# Editing a nanobody against a FeoA family protein

The surface this nanobody covered was a helix and its neighboring loops and strands on a FeoA family protein from an unclassified Hydrogenobaculum. Every structure and every effect on binding described here came from computation, and none was measured.

Target sequence: MRLVEATQDKELKIKGYVVKGHNENPGWKRKLISMGIVPGVSVKILRKDDRNMILKVYNSRISICNCLADKVEVE

Starting nanobody: QVQLQESGGGLVQPGGSLRLSCAASGTLISEHFMGWYRQAPGKERELVASIESDGDTYYAESVEGRFTISRDNVKNTLYLQMNSLKPEDTAMYYCRDFQANSWGQGTQVTVSS

Folding the sequences together gives this model.
């Protein structure tokens, strides 16, 4: 399931990233890794609207666009 | 309790090489997403390289081709081989275990003529 489609207020475990096109070092992947959104880490959607979501990652709240959330698989 | 201890930093001339080590305890780095970050004075800490549990790697564009992340699962130690060092690589280097949300205390790398 994609993070962009996931249920709010539920703890989700990052499964991996969506591989698309020929990008071996895409800027969106660096951004996700830098934020701690990596396979094996748990996150929770605290708020989401048409364009963005607020995630709890560890003890921090971060904002990402739904375009980035569509790059992430969760379980 | 997870502990990460970096070593191998130092002073080196431009074009030189260093290998950083991160000895881990209380965790199995073979099962975790691991990374190296760096922080230059007055700047935010930035991702340099990462390695997944399956061995897949990622590098920041500024270091790709010059730096290599690796690990020794027997010694439970993460490495960063840094070649062709430049003055802009000067920073404090930190090891991170992403699942444990744990950081080392850092090792200083200074590239200066």
């Amino acid at each position: 399931m994609r993070l962009v489609e996931a249920t709010q207020d539920k703890e989700l475990k990052i499964k991996g990233y969506v591989v698309k096109g020929h990008n071996e070092n895409p800027g969106w992947k660096r951004k996700l890794i830098s934020m701690g959104i990596v396979p094996g880490v748990s996150v929770k959607i605290l708020r989401k609207d048409d364009r963005n979501m607020i995630l709890k990652v560890y003890n921090s709240r971060i904002s990402i666009c739904n375009c980035l959330a569509d790059k992430v698989e969760v379980e | 309790q997870v502990q990460l201890q970096e070593s191998g930093g130092g002073l080196v001339q431009p074009g030189g090489s260093l290998r950083l080590s991160c000895a881990a305890s209380g965790t199995l780095i073979s099962e975790h997403f691991m990374g190296w970050y760096r922080q230059a004075p007055g700047k935010e800490r930035e991702l340099v390289a990462s390695i997944e549990s399956d061995g897949d790697t990622y590098y920041a564009e500024s270091v790709e081709g010059r730096f290599t992340i690796s690990r020794d699962n027997v010694k439970n130690t993460l490495y960063l081989q840094m070649n062709s060092l430049k003055p802009e690589d000067t920073a404090m280097y930190y090891c991170r275990d992403f699942q444990a949300n744990s950081w080392g205390q850092g090792t200083q790398v200074t590239v200066s003529s």

Residues are numbered sequentially along each chain, without an antibody numbering scheme. The target's helix offered hydrophobic Ile33 beside positively charged Lys29 and Arg30, and led into a loop bearing Gly36, Val38 and Pro39. The starting binder met this surface with all three of its CDR loops and part of its framework. Each variant was built on the best design so far, called the parent, and compared with it.

1. Relative to the parent, Phe33Met + Tyr59Gln was predicted to strongly disfavor complex formation. The binder's Phe33, in CDR1, had rested against the target's Ile33, Val38 and Pro39, while Tyr59 in CDR2 had made a backbone hydrogen bond to the target's Asn25. The variant could not be placed reliably. Flexible methionine may have been a poor substitute for a flat ring, but neither edit was tested alone.

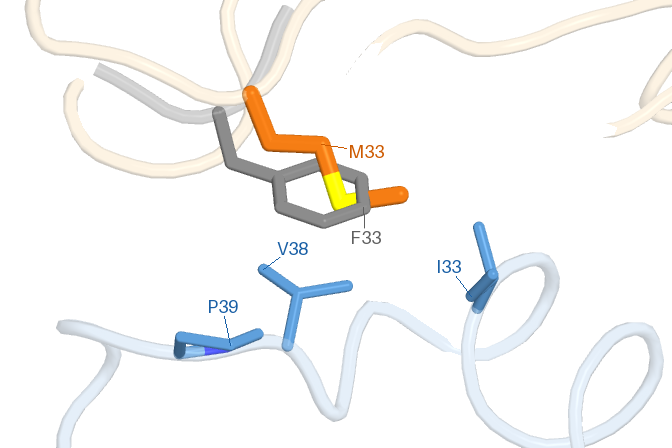
Phe33Met, with the old side chain in gray, the new one in orange, and the target's Ile33, Val38 and Pro39 in blue. Throughout, dashed lines are the polar contacts of just the one model drawn; the description keeps to bonds found in a majority of the models.

2. With Tyr58Trp + Gln99Pro, the complex was expected to form much less readily. In CDR2, Trp58 kept the tyrosine's contacts with the target's Arg30 and Ile33 and hydrogen-bonded to Asn25. In CDR3, proline lost Gln99's hydrogen bond to the backbone of the target's Pro39, as suits a residue with no donor. A new salt bridge from the binder's Glu52 to the target's Lys29 evidently did not compensate.

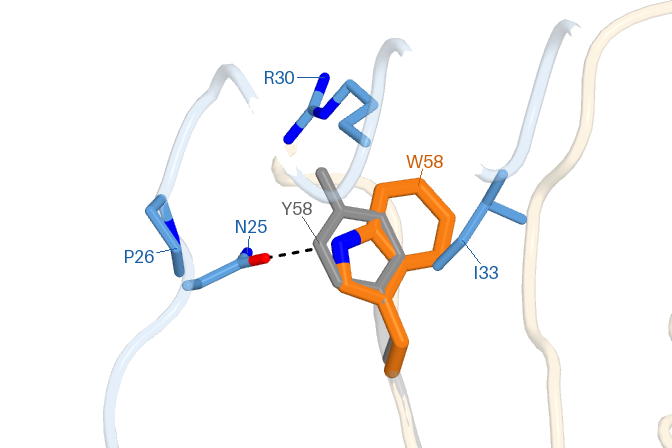
Tyr58Trp beside the target's Asn25, Pro26, Arg30 and Ile33.

3. When introduced into the binder, Glu52Leu + Phe98Leu severely impaired predicted binding. Glu52 in CDR2 had only grazed the target, whereas Phe98 in CDR3 had lain against the target's Ile33, Gly36 and Val38. No dependable complex emerged. Losing a broad ring over that patch was a plausible cause, though the lost charge could also have mattered.

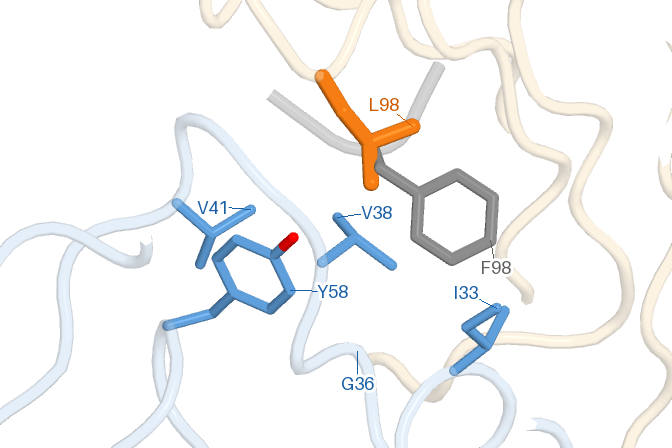
Phe98Leu with the target's Ile33, Gly36, Val38, Val41 and Tyr58.

4. Phe33Leu + Tyr58Gln was modeled next, and it appeared to impair binding. Leu33 still reached the target's Ile33 and Val38 but no longer Pro39. Polar Gln58 only brushed the region around the target's Asn25 and Ile33, where tyrosine had fitted closely. New contacts elsewhere, including the binder's Leu47 with the target's Ser34, apparently did not offset the thinner hydrophobic cover.

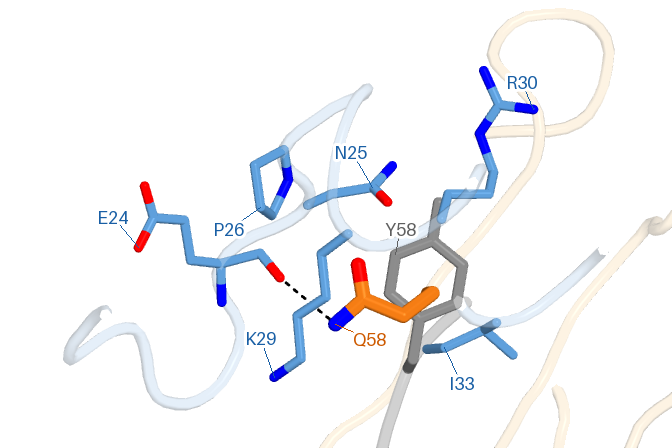
Tyr58Gln among the target's Asn25, Pro26, Lys29, Arg30 and Ile33.

5. Predicted binding after Asp56Ser + Arg96Tyr was weaker. Serine gave up the salt bridge from Asp56 in CDR2 to the target's Lys29, although the binder's Glu52 took up that partner. In CDR3, Arg96 had lightly touched the end of the target's helix, while Tyr96 only skimmed the target's Tyr58. The binder's Phe98 also slipped off the target's Ile33. Either edit could have been responsible.

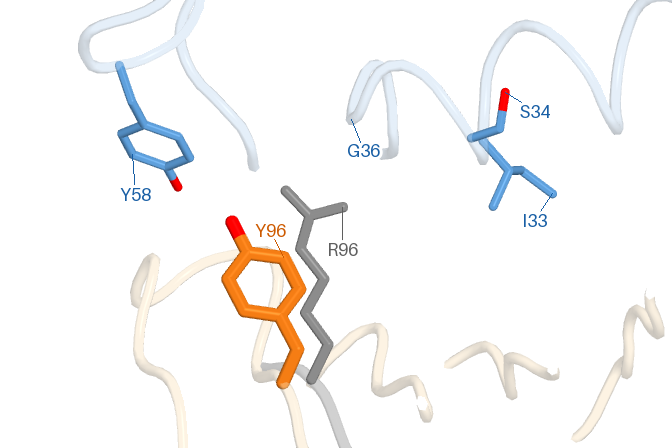
Arg96Tyr near the target's Ile33, Ser34, Gly36 and Tyr58.

6. Relative to the parent, Tyr58Phe + Gln99Arg seemed to leave predicted complex formation about the same. Phe58 lay against the target's Pro26, Lys29, Arg30 and Ile33, suggesting that the tyrosine hydroxyl was dispensable. Arg99 lost the hydrogen bond to the target's Pro39 and hardly reached Gly40. A gain and a loss may have canceled, and the starting design remained the parent.

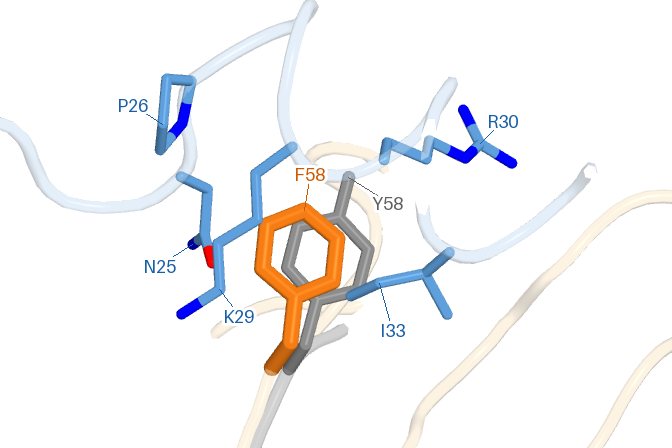
Tyr58Phe beside the target's Asn25, Pro26, Lys29, Arg30 and Ile33.

7. With Tyr58Leu + Asn101Trp, the complex was expected to form more readily. Leu58 settled against the target's Asn25, Lys29 and Arg30. In CDR3, Asn101 had touched only the target's Tyr58, but tryptophan spread across Gly36, Val57, Tyr58, Ser60 and Ile62 and hydrogen-bonded to Ser60. An indole suits such a site, offering a wide nonpolar face and a donor. The binder's framework Tyr37 also gained a hydrogen bond to the target's Ile33 backbone. The credit could not be divided, and both edits were carried forward.

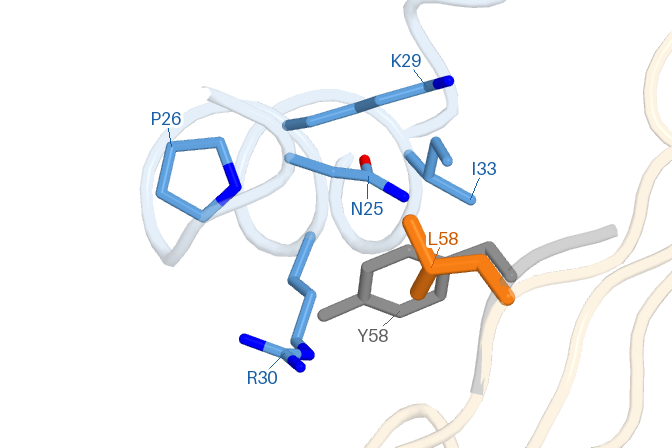
Tyr58Leu with the target's Asn25, Pro26, Lys29, Arg30 and Ile33.

8. Introducing Gln99Asn had essentially no effect on predicted binding. The shorter amide kept the backbone hydrogen bond that Gln99 made to the target's Tyr58 in this parent, but lost Pro39 and Gly40. The binder's Tyr37 also lost its bond to the target's Ile33. Those contacts apparently contributed little here, and the edit was not kept.

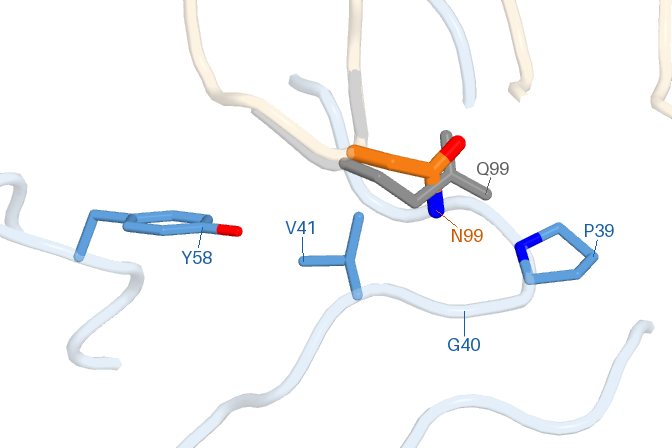
Gln99Asn near the target's Pro39, Gly40, Val41 and Tyr58.

9. The next variant modeled was Phe33Leu + Leu58Ile, which appeared to impair binding severely. It removed the ring over the target's Ile33, Val38 and Pro39, and moved the branch point of the side chain facing Asn25, Lys29 and Arg30. No reliable arrangement was found. Leu33 had appeared in a milder setback earlier, so isoleucine's shape may have added to the cost, though the parents differed.

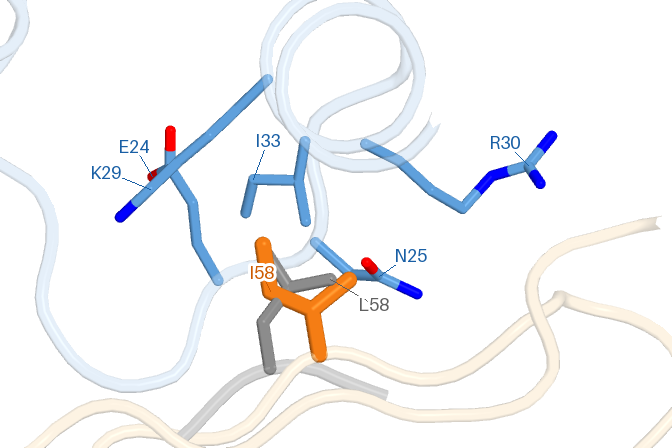
Leu58Ile among the target's Asn25, Lys29, Arg30 and Ile33.

10. Predicted binding after Leu58Trp was far weaker. Leucine had fitted against the target's Asn25, Lys29 and Arg30, whereas the tryptophan variant had no trustworthy placement. This lone edit suggested that an indole was too bulky for the site, consistent with the poor showing of Trp58 in variant 2.

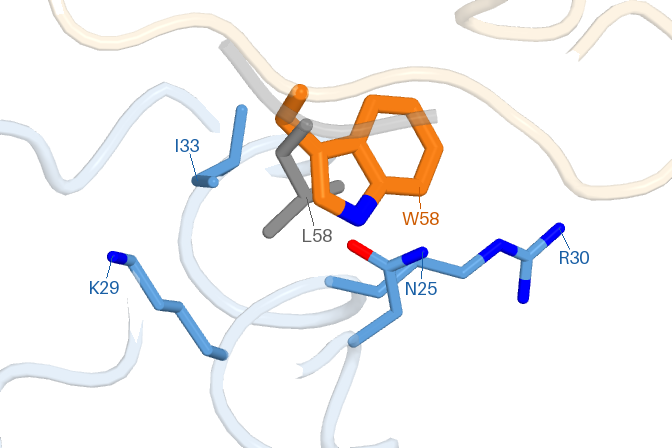
Leu58Trp beside the target's Asn25, Lys29, Arg30 and Ile33.

11. Relative to the parent, Ser50Leu + Leu58His seemed to strongly disfavor the modeled complex. Ser50 in CDR2 had sat just within reach of the target's Ile33, so leucine may have crowded it. Histidine put a polar ring where Leu58 had met the target's Lys29 and Arg30. The binder's position became too uncertain to distinguish these explanations.

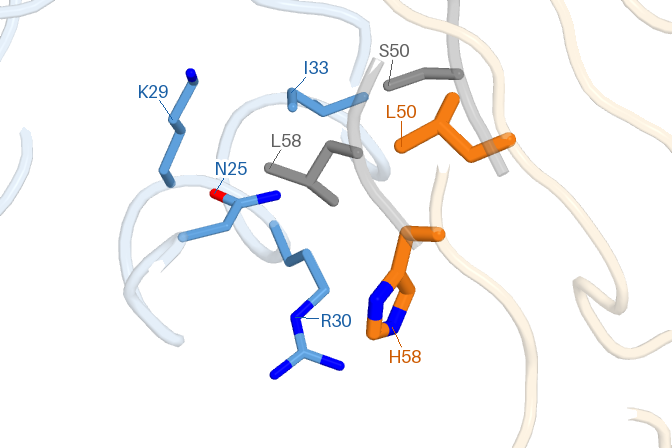
Leu58His and Ser50Leu with the target's Asn25, Lys29, Arg30 and Ile33.

12. With Phe98Tyr, the complex was expected to form more readily. The ring kept its contacts with the target's Ile33, Gly36 and Val38 and added a hydrogen bond to the Ile33 backbone. Carbonyls near the end of a helix often lack partners, which probably made the hydroxyl useful. The binder's Tyr59 lost a backbone hydrogen bond to the target's Arg30, but this variant became the parent.

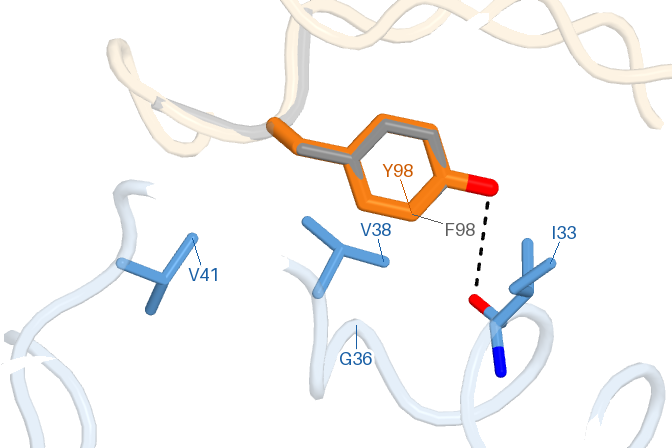
Phe98Tyr with the target's Ile33, Gly36, Val38 and Val41.

13. Introducing Phe33Glu + Ala100Phe greatly impaired predicted binding. Glutamate brought a charge to the position facing the target's nonpolar Ile33, Val38 and Pro39, where shedding water would be costly. Phenylalanine added bulk in CDR3, where alanine had just grazed the target's Tyr58. No convincing complex resulted, and either edit might have been to blame.

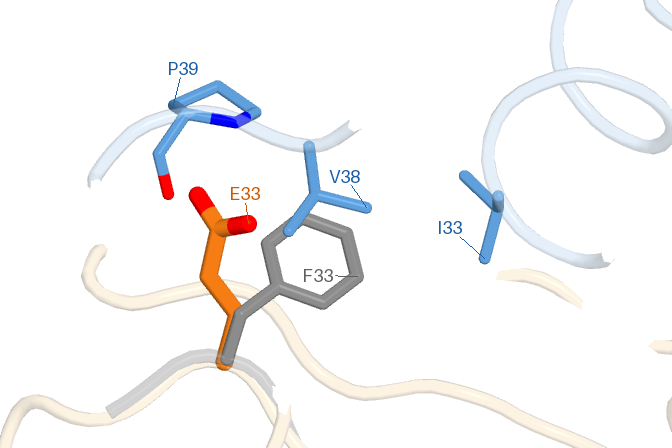
Phe33Glu, with the variant laid onto the earlier design's pose, beside the target's Ile33, Val38 and Pro39.

14. Phe33Tyr was modeled alone, and it appeared to impair binding. Tyrosine touched the same target residues as phenylalanine, Ile33, Val38 and Pro39, so the contacts did not explain the decline. One possibility was that its hydroxyl, unlike that of the binder's Tyr98, found no partner.

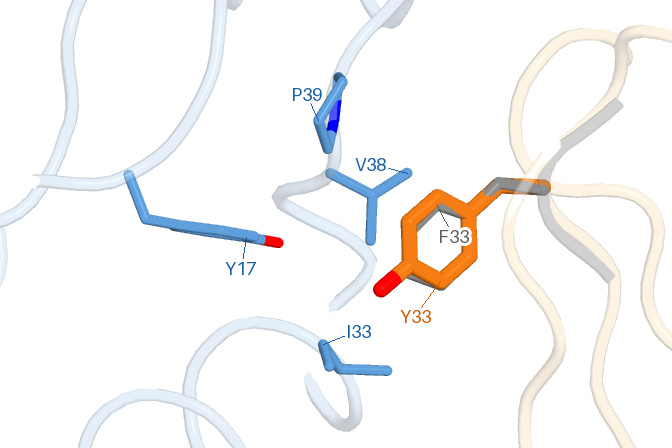
Phe33Tyr near the target's Tyr17, Ile33, Val38 and Pro39.

15. Predicted binding after Glu52Asp + Gln99His was stronger. The shorter Asp52 lost the salt bridge that Glu52 made to the target's Lys29 in this parent. His99 reproduced glutamine's contacts, hydrogen-bonding to the target's Pro39 backbone, resting against Gly40 and keeping the backbone bond to Tyr58. Nothing in these contacts accounted for the gain. Both edits were carried forward.

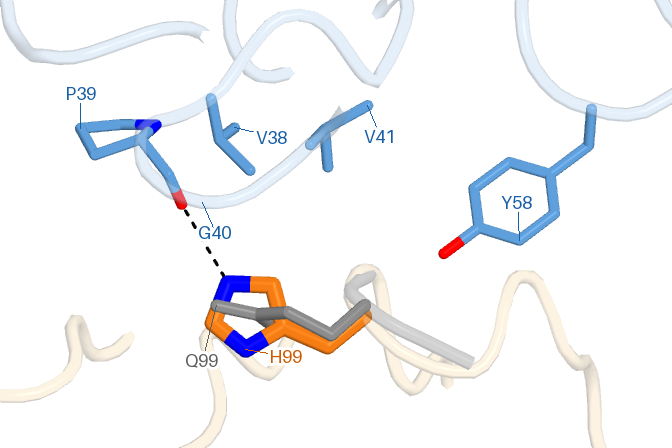
Gln99His with the target's Val38, Pro39, Gly40, Val41 and Tyr58.

16. Relative to the parent, Tyr59Phe + Arg96Ser was predicted to strongly disfavor complex formation. Phe59 gained a backbone hydrogen bond to the target's Arg30, which tyrosine had only brushed. Ser96 lost the arginine's hydrogen bond to the target's Ser34 backbone and made no lasting contact. Losing that long donor seemed the likelier cause, though it was not isolated.

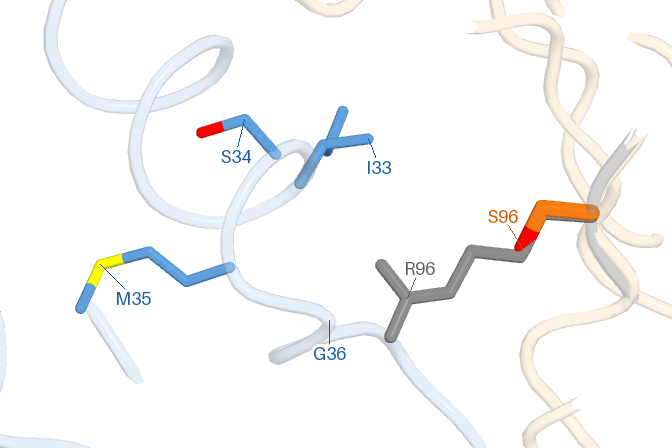
Arg96Ser near the target's Ile33, Ser34, Met35 and Gly36.

The best design overall was variant 15, carrying Glu52Asp + Tyr58Leu + Phe98Tyr + Gln99His + Asn101Trp. It was predicted to bind far better than the start, with a confidently modeled interface.

Final nanobody: QVQLQESGGGLVQPGGSLRLSCAASGTLISEHFMGWYRQAPGKERELVASIDSDGDTLYAESVEGRFTISRDNVKNTLYLQMNSLKPEDTAMYYCRDYHAWSWGQGTQVTVSS

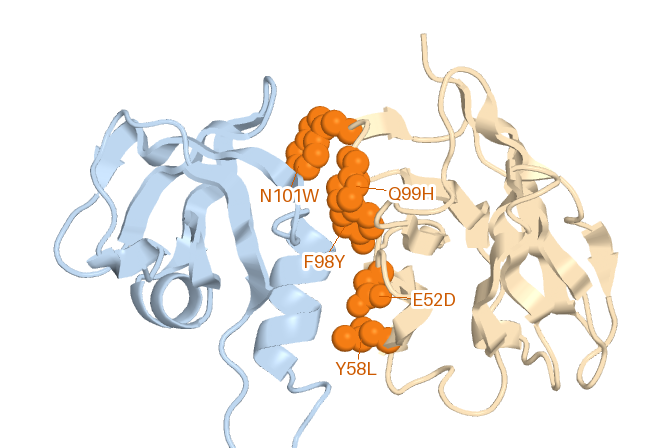
The final complex, with the target in pale blue, the binder in pale orange, and side chains that differ from the start as orange spheres.

The predictions favored a binder that surrounded the target's Ile33 with nonpolar side chains and offered hydrogen bonds to the nearby backbone. On the binder, that meant phenylalanine at 33 over the Val38 and Pro39 patch, tyrosine at 98 for both cover and a hydrogen bond, and framework Tyr37 and Leu47 against the helix. Arg96 reached the target's Ser34 backbone, and both variants that replaced it fared worse. Leucine at 58 and tryptophan at 101 were favored as a pair, the first lying along the helix and the second extending to the target's Val57, Ser60 and Ile62. Position 99 was more forgiving, accepting glutamine, asparagine or histidine.

The clearest edits to avoid were tryptophan at binder position 58 and tyrosine at 33. Paired edits also cautioned against other replacements at 33, polar residues or isoleucine at 58, leucine at 98, proline at 99, and added bulk at 50 or 100. Salt bridges to the target's Lys29 came and went without tracking the outcome, so the predictions favored close nonpolar fit and well-placed hydrogen bonds over charge pairing.